# Recognition of a DUF2203 protein by a nanobody

The target was a DUF2203 domain-containing protein from unclassified Acidobacteriota. Its binding site spanned helices, strands and loops, mixing nonpolar side chains with charged ones.

Target sequence: MLPLLQQLLATAIEKKKASEVIEQEFSRIQNRILLYGGIIPPYAYLAEKKLERDKCVAAIREALGKIEQTGCVVKDLDVGLVDFPSVVNDEQVYLCWKLGEERIHYWHRMDEGFAGRKPLGPADASTPDASKPN

Starting nanobody (VHH) sequence: EVQLVESGGGTVQPGGSLRLSCEVSGTDFYNVTMGWDRQAPGKQRELVATIDGYGFIKYADSVKGRFAISRDKDKNTVYLEMNNLKPEDTAVYYCDVSVRDLLSSKRSHSWGQGTQVTVSS

Predicted starting complex, target first:
Amino acid sequence: MLPLLQQLLATAIEKKKASEVIEQEFSRIQNRILLYGGIIPPYAYLAEKKLERDKCVAAIREALGKIEQTGCVVKDLDVGLVDFPSVVNDEQVYLCWKLGEERIHYWHRMDEGFAGRKPLGPADASTPDASKPN
Amino acid sequence: EVQLVESGGGTVQPGGSLRLSCEVSGTDFYNVTMGWDRQAPGKQRELVATIDGYGFIKYADSVKGRFAISRDKDKNTVYLEMNNLKPEDTAVYYCDVSVRDLLSSKRSHSWGQGTQVTVSS
């Protein structure tokens, strides 16, 4: 579960960073056109870069779709924060994991959040239900 | 940019029912919280119900037991089933959506244009 999630998140973050470079390029070209008035836009180059950006967006959507199919929720893609539905002490809760953490060590109640997360004890839930697709 | 399409408003007698819907569309967003606000003439806008990305639901006290919010997880559509409607429920109801933009990850709030609900005999 975690290796796949880490791979999908890393892919999404990589493609997001690539799209940011393209957006910066668009902004740079647009500002030059506005500032100097009458520069002919490099239409072919812009079309190529738009296609490249669209491929990045599609890859991000695909990765997020696969993550959601496992039953978890991406809270914040930039930091890789993910919640998983689970049961701790017969209570339905969310397990909380952040990209870079070696394993799932934390949980929070459904009305809490990252700030309210608590460490798992040895007698708590063994395997998150979100890791078992229906 | 998020686009909201609201429907389902109208006029009903006290004790009647209505179902509002709001379809959220647009490109590139995630981590969606959806809900409904309302504003009666001369009053401030108030929260009616929300459902977040985890499925956690919150209701205003004035509508608990009478209104039910739900979400179609495949369509990014939120519904509000309003039962046992009372004259004090008369208001403009606004779809209220919060999302993270896929590329910037900035969170933004959007409201629909509103749909009129009138409860009168």

Residues are numbered sequentially along each chain, not by an antibody scheme. All structures and binding effects described here were computed rather than measured. Each step edited the best design so far, and edits were carried forward only where stated.

## CDR3 and CDR1 along the helices and strand

Step 1, R100->Q/L103->N in CDR3, was predicted to bind worse. Binder R100 had formed a salt bridge with target D76 and a hydrogen bond to the backbone of target K75, while binder L103 lay against target V57. The variant could not be placed reliably. Losing either the charge or the nonpolar contact may have mattered.

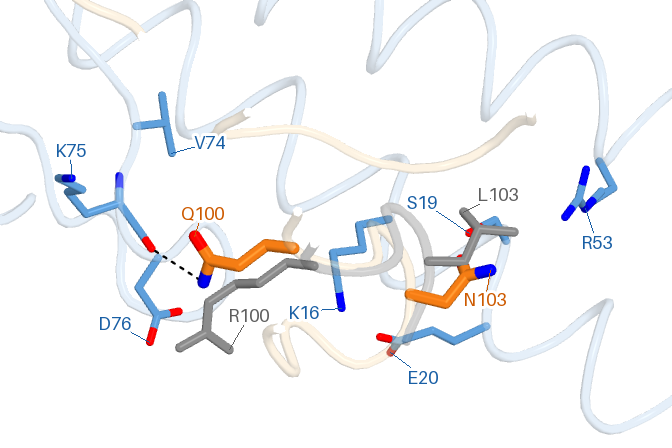
R100->Q/L103->N near target K16, K75 and D76, with old side chains gray, new ones orange and target residues blue. The close-ups each come from a single predicted structure, whose polar contacts are dashed; only those that persist from model to model count as bonds in the text.

With L102->D in step 2, predicted affinity decreased sharply. This CDR3 leucine had rested on I60 of a target helix. No dependable model of the new complex emerged, but a carboxylate would probably be costly to strip of water beside such a nonpolar side chain.

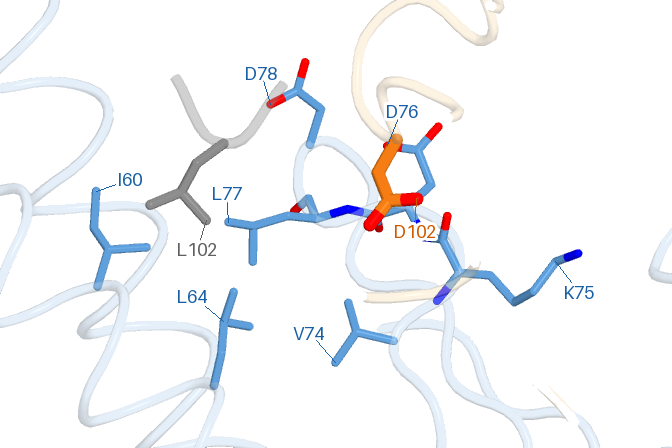
L102->D overlaid on the earlier pose, near target I60, L64 and L77.

Step 3, F29->V in CDR1, was expected to reduce affinity greatly. The phenylalanine had only grazed target R61, and the variant's placement was uncertain, so the contacts did not explain the result. The ring may have supported the loop's own shape.

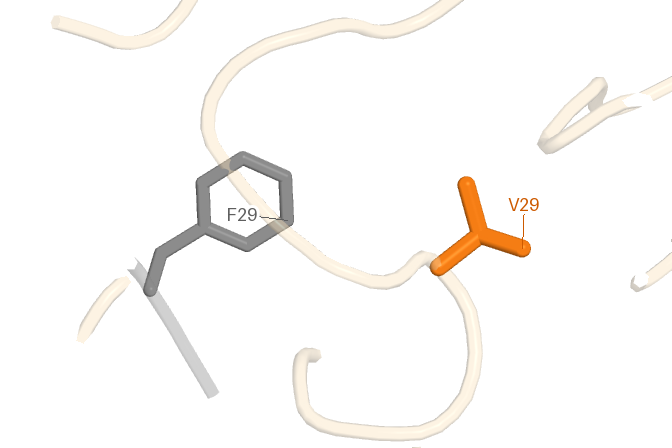
F29->V overlaid on the earlier pose, with no target residue close enough to draw.

Step 4 combined Y30->M/G53->F/L103->S, one edit in each CDR, and was predicted to be very harmful. Binder Y30 had nestled against target L64, V74 and L77 and hydrogen-bonded to the L77 backbone, a bond methionine could not reproduce. Binder G53 had lain just beside target V73, where a ring might be crowded, and serine offered target V57 less nonpolar surface than leucine. With three edits and no trustworthy structure, the cause remained open.

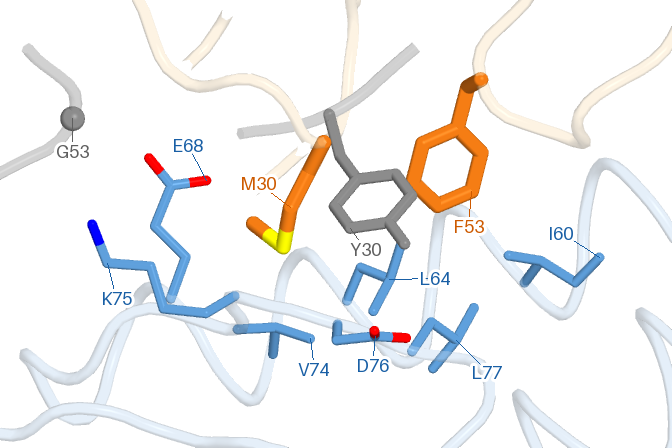
Y30->M/G53->F near target L64, V74, K75 and L77.

Y30->R alone, in step 5, was predicted to bind much worse. Its binding geometry was unresolved, but the single edit pointed to the tyrosine's importance. A flexible, charged side chain presumably suited the target's L64, V74 and L77 patch less well than an aromatic ring.

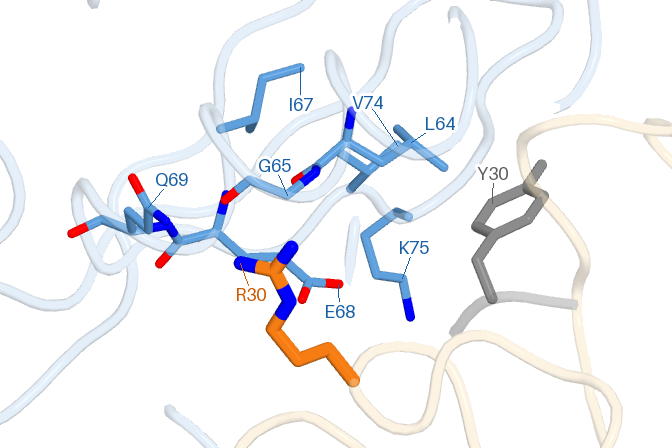
Y30->R overlaid on the earlier pose, near target L64, E68 and V74.

## CDR2 and the neighboring loops

In step 6, F29->D/F56->K, predicted affinity decreased steeply. Binder F56, in CDR2, had leaned on target D111. Lysine might in principle pair with that aspartate, but no reliable arrangement was found. Since replacing binder F29 had already been unfavorable by itself, the lysine's share was unknown.

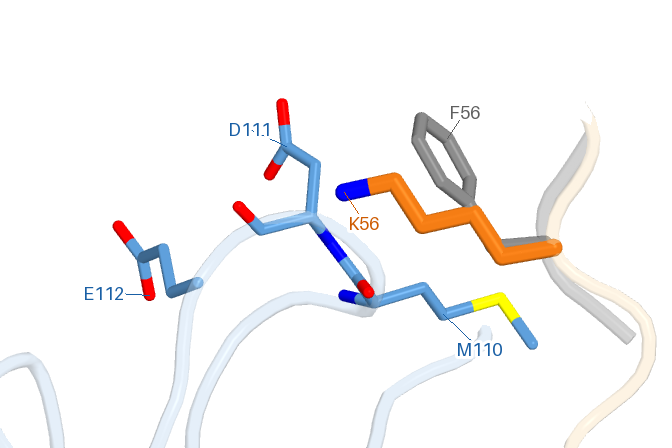
F56->K overlaid on the earlier pose, near target M110, D111 and E112.

Step 7, G53->V/L103->I, was expected to reduce affinity. Both edits introduced branching next to the backbone, which could have crowded CDR2 near target V73 or altered the fit of CDR3 on target V57. The modelled complex was too uncertain to distinguish these possibilities.

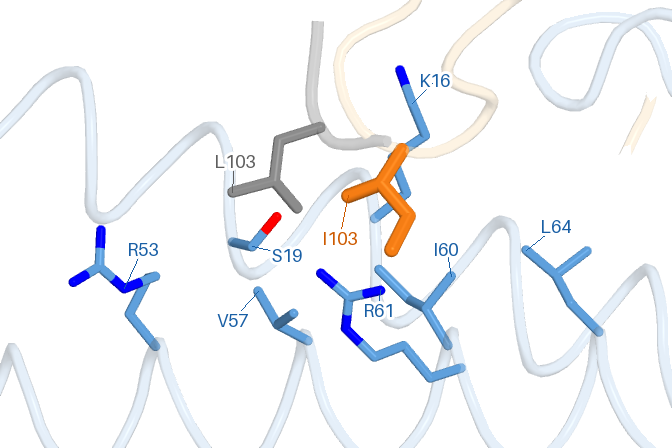
L103->I near target K16, R53 and V57.

The Y54->K/L102->E variant of step 8 was predicted to bind far worse. In CDR2, Y54 had contacted target V73, K75, D83 and Y94, with hydrogen bonds to the last three. No convincing placement remained. Lysine may have been repelled by target K75, while glutamate, like aspartate earlier, put a charge where leucine had met target I60.

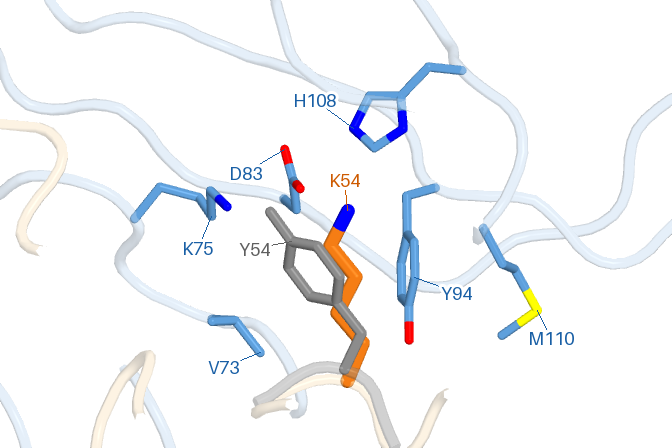
Y54->K overlaid on the earlier pose, near target K75, D83 and Y94.

Step 9, S105->L in CDR3, was predicted to be strongly harmful. Serine had hydrogen-bonded to D78 in a target loop. The variant had no well-defined binding mode, but leucine lacks a hydroxyl and was plausibly too bulky for this spot.

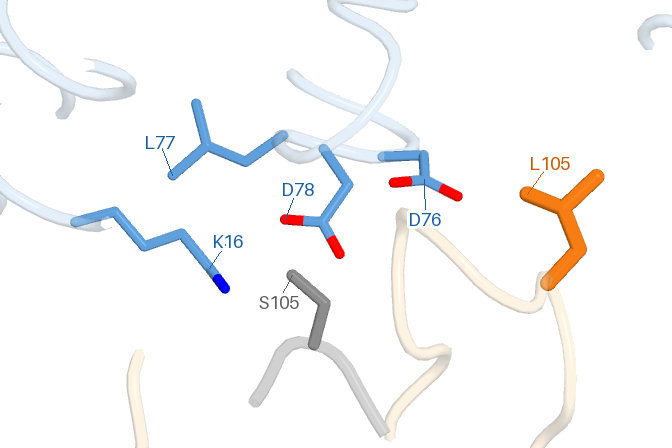
S105->L overlaid on the earlier pose, near target K16, D76 and D78.

Step 10, G53->S/Y54->N/K58->R in CDR2, was expected to enhance affinity and became the best design so far. Binder S53 gained a hydrogen bond to target K75. Binder N54 gave up much of tyrosine's packing but kept a hydrogen bond to target D83 and its own backbone bond to target Y94. Binder R58 bonded to the backbone of target D111, whereas lysine had found no lasting partner. The wider spread of polar contacts may have helped, though no edit was isolated.

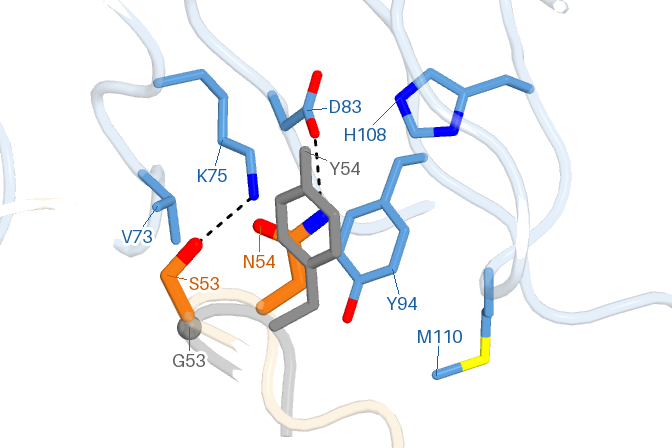
G53->S/Y54->N near target K75, D83 and Y94.

## The helical face and the surface around target Y94

When step 11 introduced L102->R into this design, predicted affinity decreased greatly. Leucine had covered target I60 and L64. Arginine retained only the L64 packing and brought its positive charge close to target R61. Together with the acidic replacements, this suggested a need for nonpolar character at binder position 102.

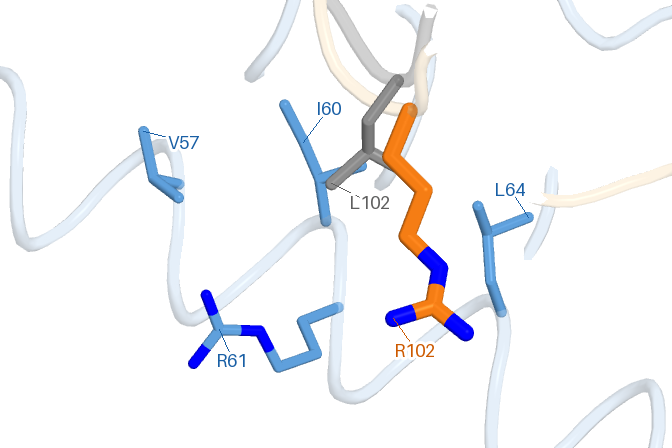
L102->R near target I60, R61 and L64.

Step 12, N54->W/S105->K, was predicted to be harmless, ranking about the same, and was not kept. Tryptophan lay on target V73 and Y94 and hydrogen-bonded to Y94, but lost the bond to target D83. Lysine replaced serine's now faint contacts with a salt bridge to target E20 and packing on target D78. Elsewhere, CDR3 gained helix contacts while binder D28 lost its salt bridge to target R61. Gains and losses may have cancelled.

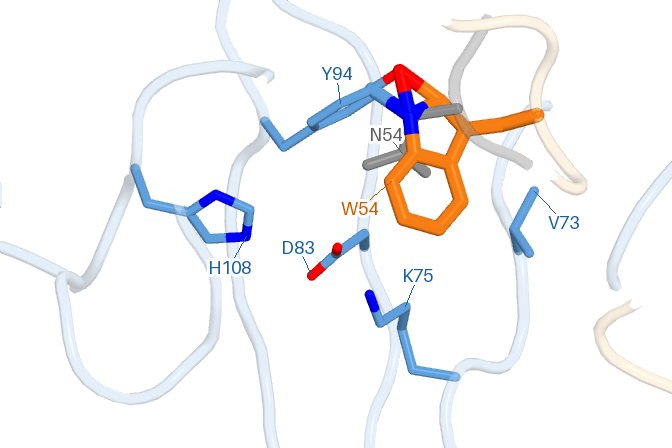
N54->W near target V73, D83 and Y94.

S53->N/L103->F, in step 13, was predicted to bind worse. Asparagine touched target V73 but gave up serine's hydrogen bond to target K75. Phenylalanine reached target S19 and R53 as well as V57, and binder D28 switched its salt bridge from target R61 to target R53. Broader packing thus brought no net gain, and the contacts did not show which edit was responsible.

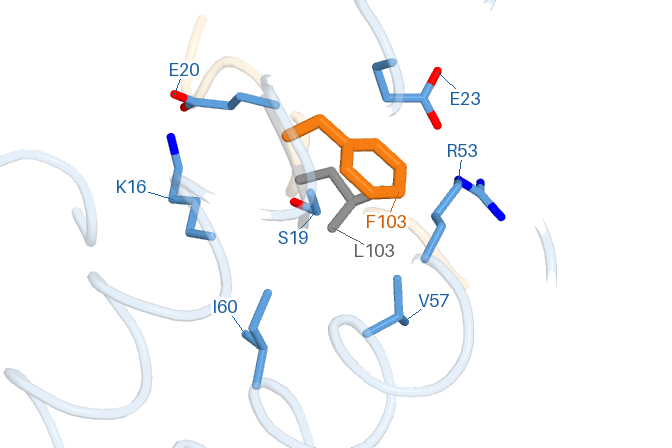
L103->F near target S19, R53 and V57.

With M34->E/N54->G in step 14, predicted affinity increased, and both edits were carried forward. Binder position 34, in CDR1, had no persistent target contact before or after. Glycine kept the backbone hydrogen bond to target Y94 while losing asparagine's bond to target D83. Binder D52 now packed against and hydrogen-bonded to target Y94, binder F56 traded target D111 for P85, and binder S53 lost its bond to target K75. Removing a side chain may have let CDR2 settle differently, although an indirect effect of E34 was also possible.

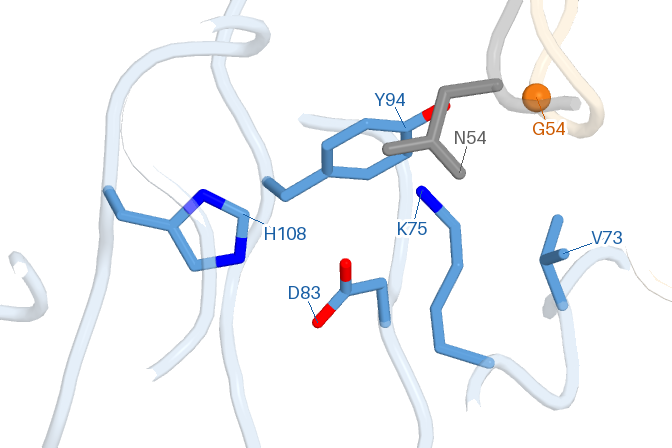
N54->G near target K75, D83 and Y94.

## CDR1 and CDR3 around target K75 and K16

Step 15, Y30->E, was predicted to be very harmful. Tyrosine had contacted target L64, V74, D76 and L77 and bonded to the L77 backbone, whereas glutamate merely brushed target L64 and E68. Binder N31 shifted from target K75 to V74, and binder R100 lost its packing on target D76. The ring apparently helped hold other residues in register.

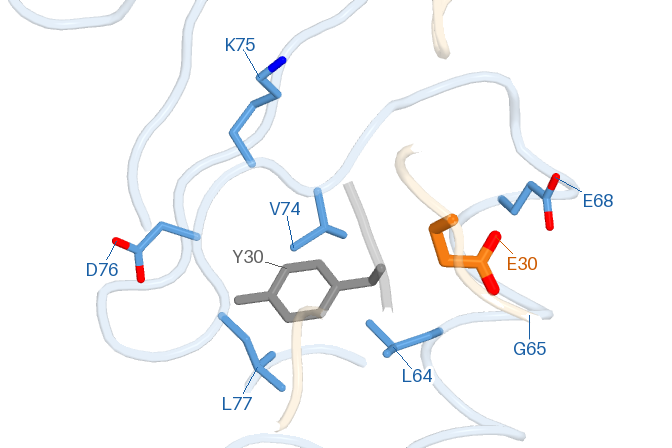
Y30->E near target L64, E68, V74 and L77.

Step 16, D101->S in CDR3, was predicted to bind better and was kept. Aspartate had made no stable target contact, and serine only skimmed target K16, so the benefit was probably indirect. Binder L102 gained a backbone hydrogen bond to target S19, binder L103 left target K16 and V57 for E23, and binder D52 gained a salt bridge with target K75. A small, neutral residue may have allowed the loop to reseat.

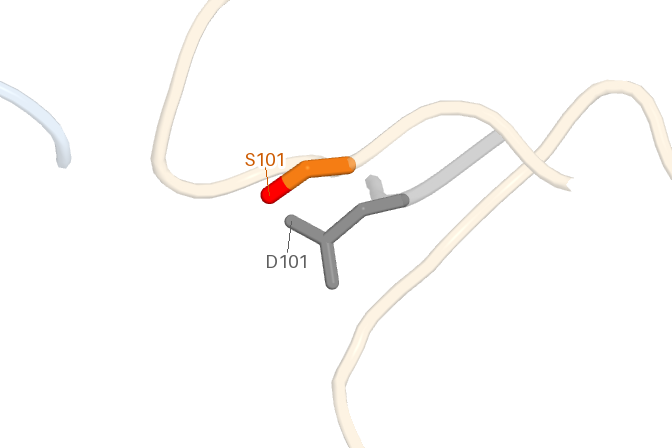
D101->S, with no target residue close enough to draw.

Step 17, D28->T/Y30->L/S104->P, was expected to reduce affinity greatly. Binder position 28 touched the target only lightly in either form. Leucine held none of tyrosine's contacts, and proline, which has no backbone NH and restricts loop shape, lost serine's backbone hydrogen bond to target K16. Binder N31 and D52 also let go of target K75. The result resembled the other Y30 replacements, but proline may have contributed.

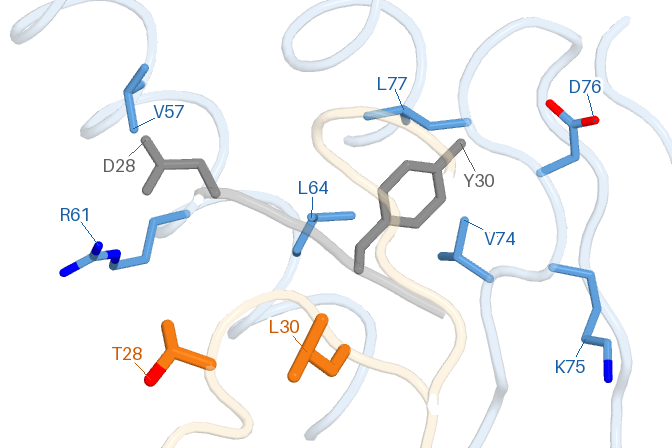
D28->T/Y30->L near target R61, L64 and L77.

## The whole interface

The best design overall came from step 16 and differed from the start by M34->E/G53->S/Y54->G/K58->R/D101->S. It was predicted to bind far better than the starting nanobody, with moderate confidence in its modelled interface.

Final sequence: EVQLVESGGGTVQPGGSLRLSCEVSGTDFYNVTEGWDRQAPGKQRELVATIDSGGFIRYADSVKGRFAISRDKDKNTVYLEMNNLKPEDTAVYYCDVSVRSLLSSKRSHSWGQGTQVTVSS

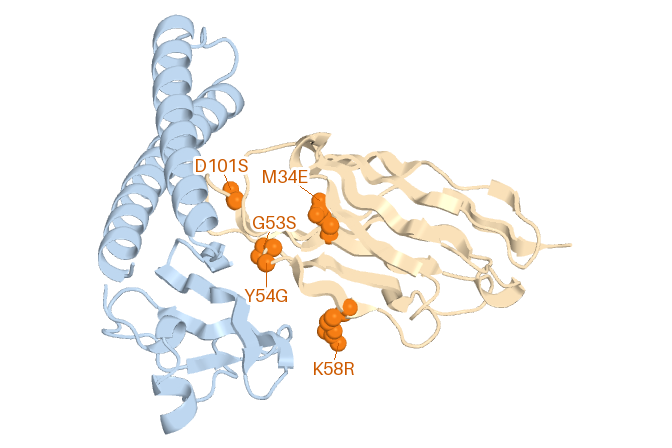
The final complex, with the target pale blue, the binder pale orange and side chains that differ from the start as orange spheres.

The predictions favored a binder with tyrosine at 30, covering target L64 and L77 and bonding to the L77 backbone, and nonpolar leucine at 102 against target I60. Single edits also supported phenylalanine at 29, serine at 101, and serine over leucine at 105 beside target D78.

Polar contacts surrounded these positions in the final model. Binder N31, D52 and R100 converged on target K75, while binder R100, R58 and framework K73 formed salt bridges with target D76, D111 and E68, respectively. Binder F56 lay across target P85, Q92, V93, Y94 and M110, and binder L103 against target E23 and R53. These roles were not tested singly. Combined edits suggested a preference for serine at 53, and for glycine at the fairly tolerant position 54, where the backbone supplied the bond to target Y94.

The predictions argued most clearly against replacing binder Y30, putting either charge at 102 or shrinking F29. Extra contacts from larger side chains did not by themselves raise predicted affinity.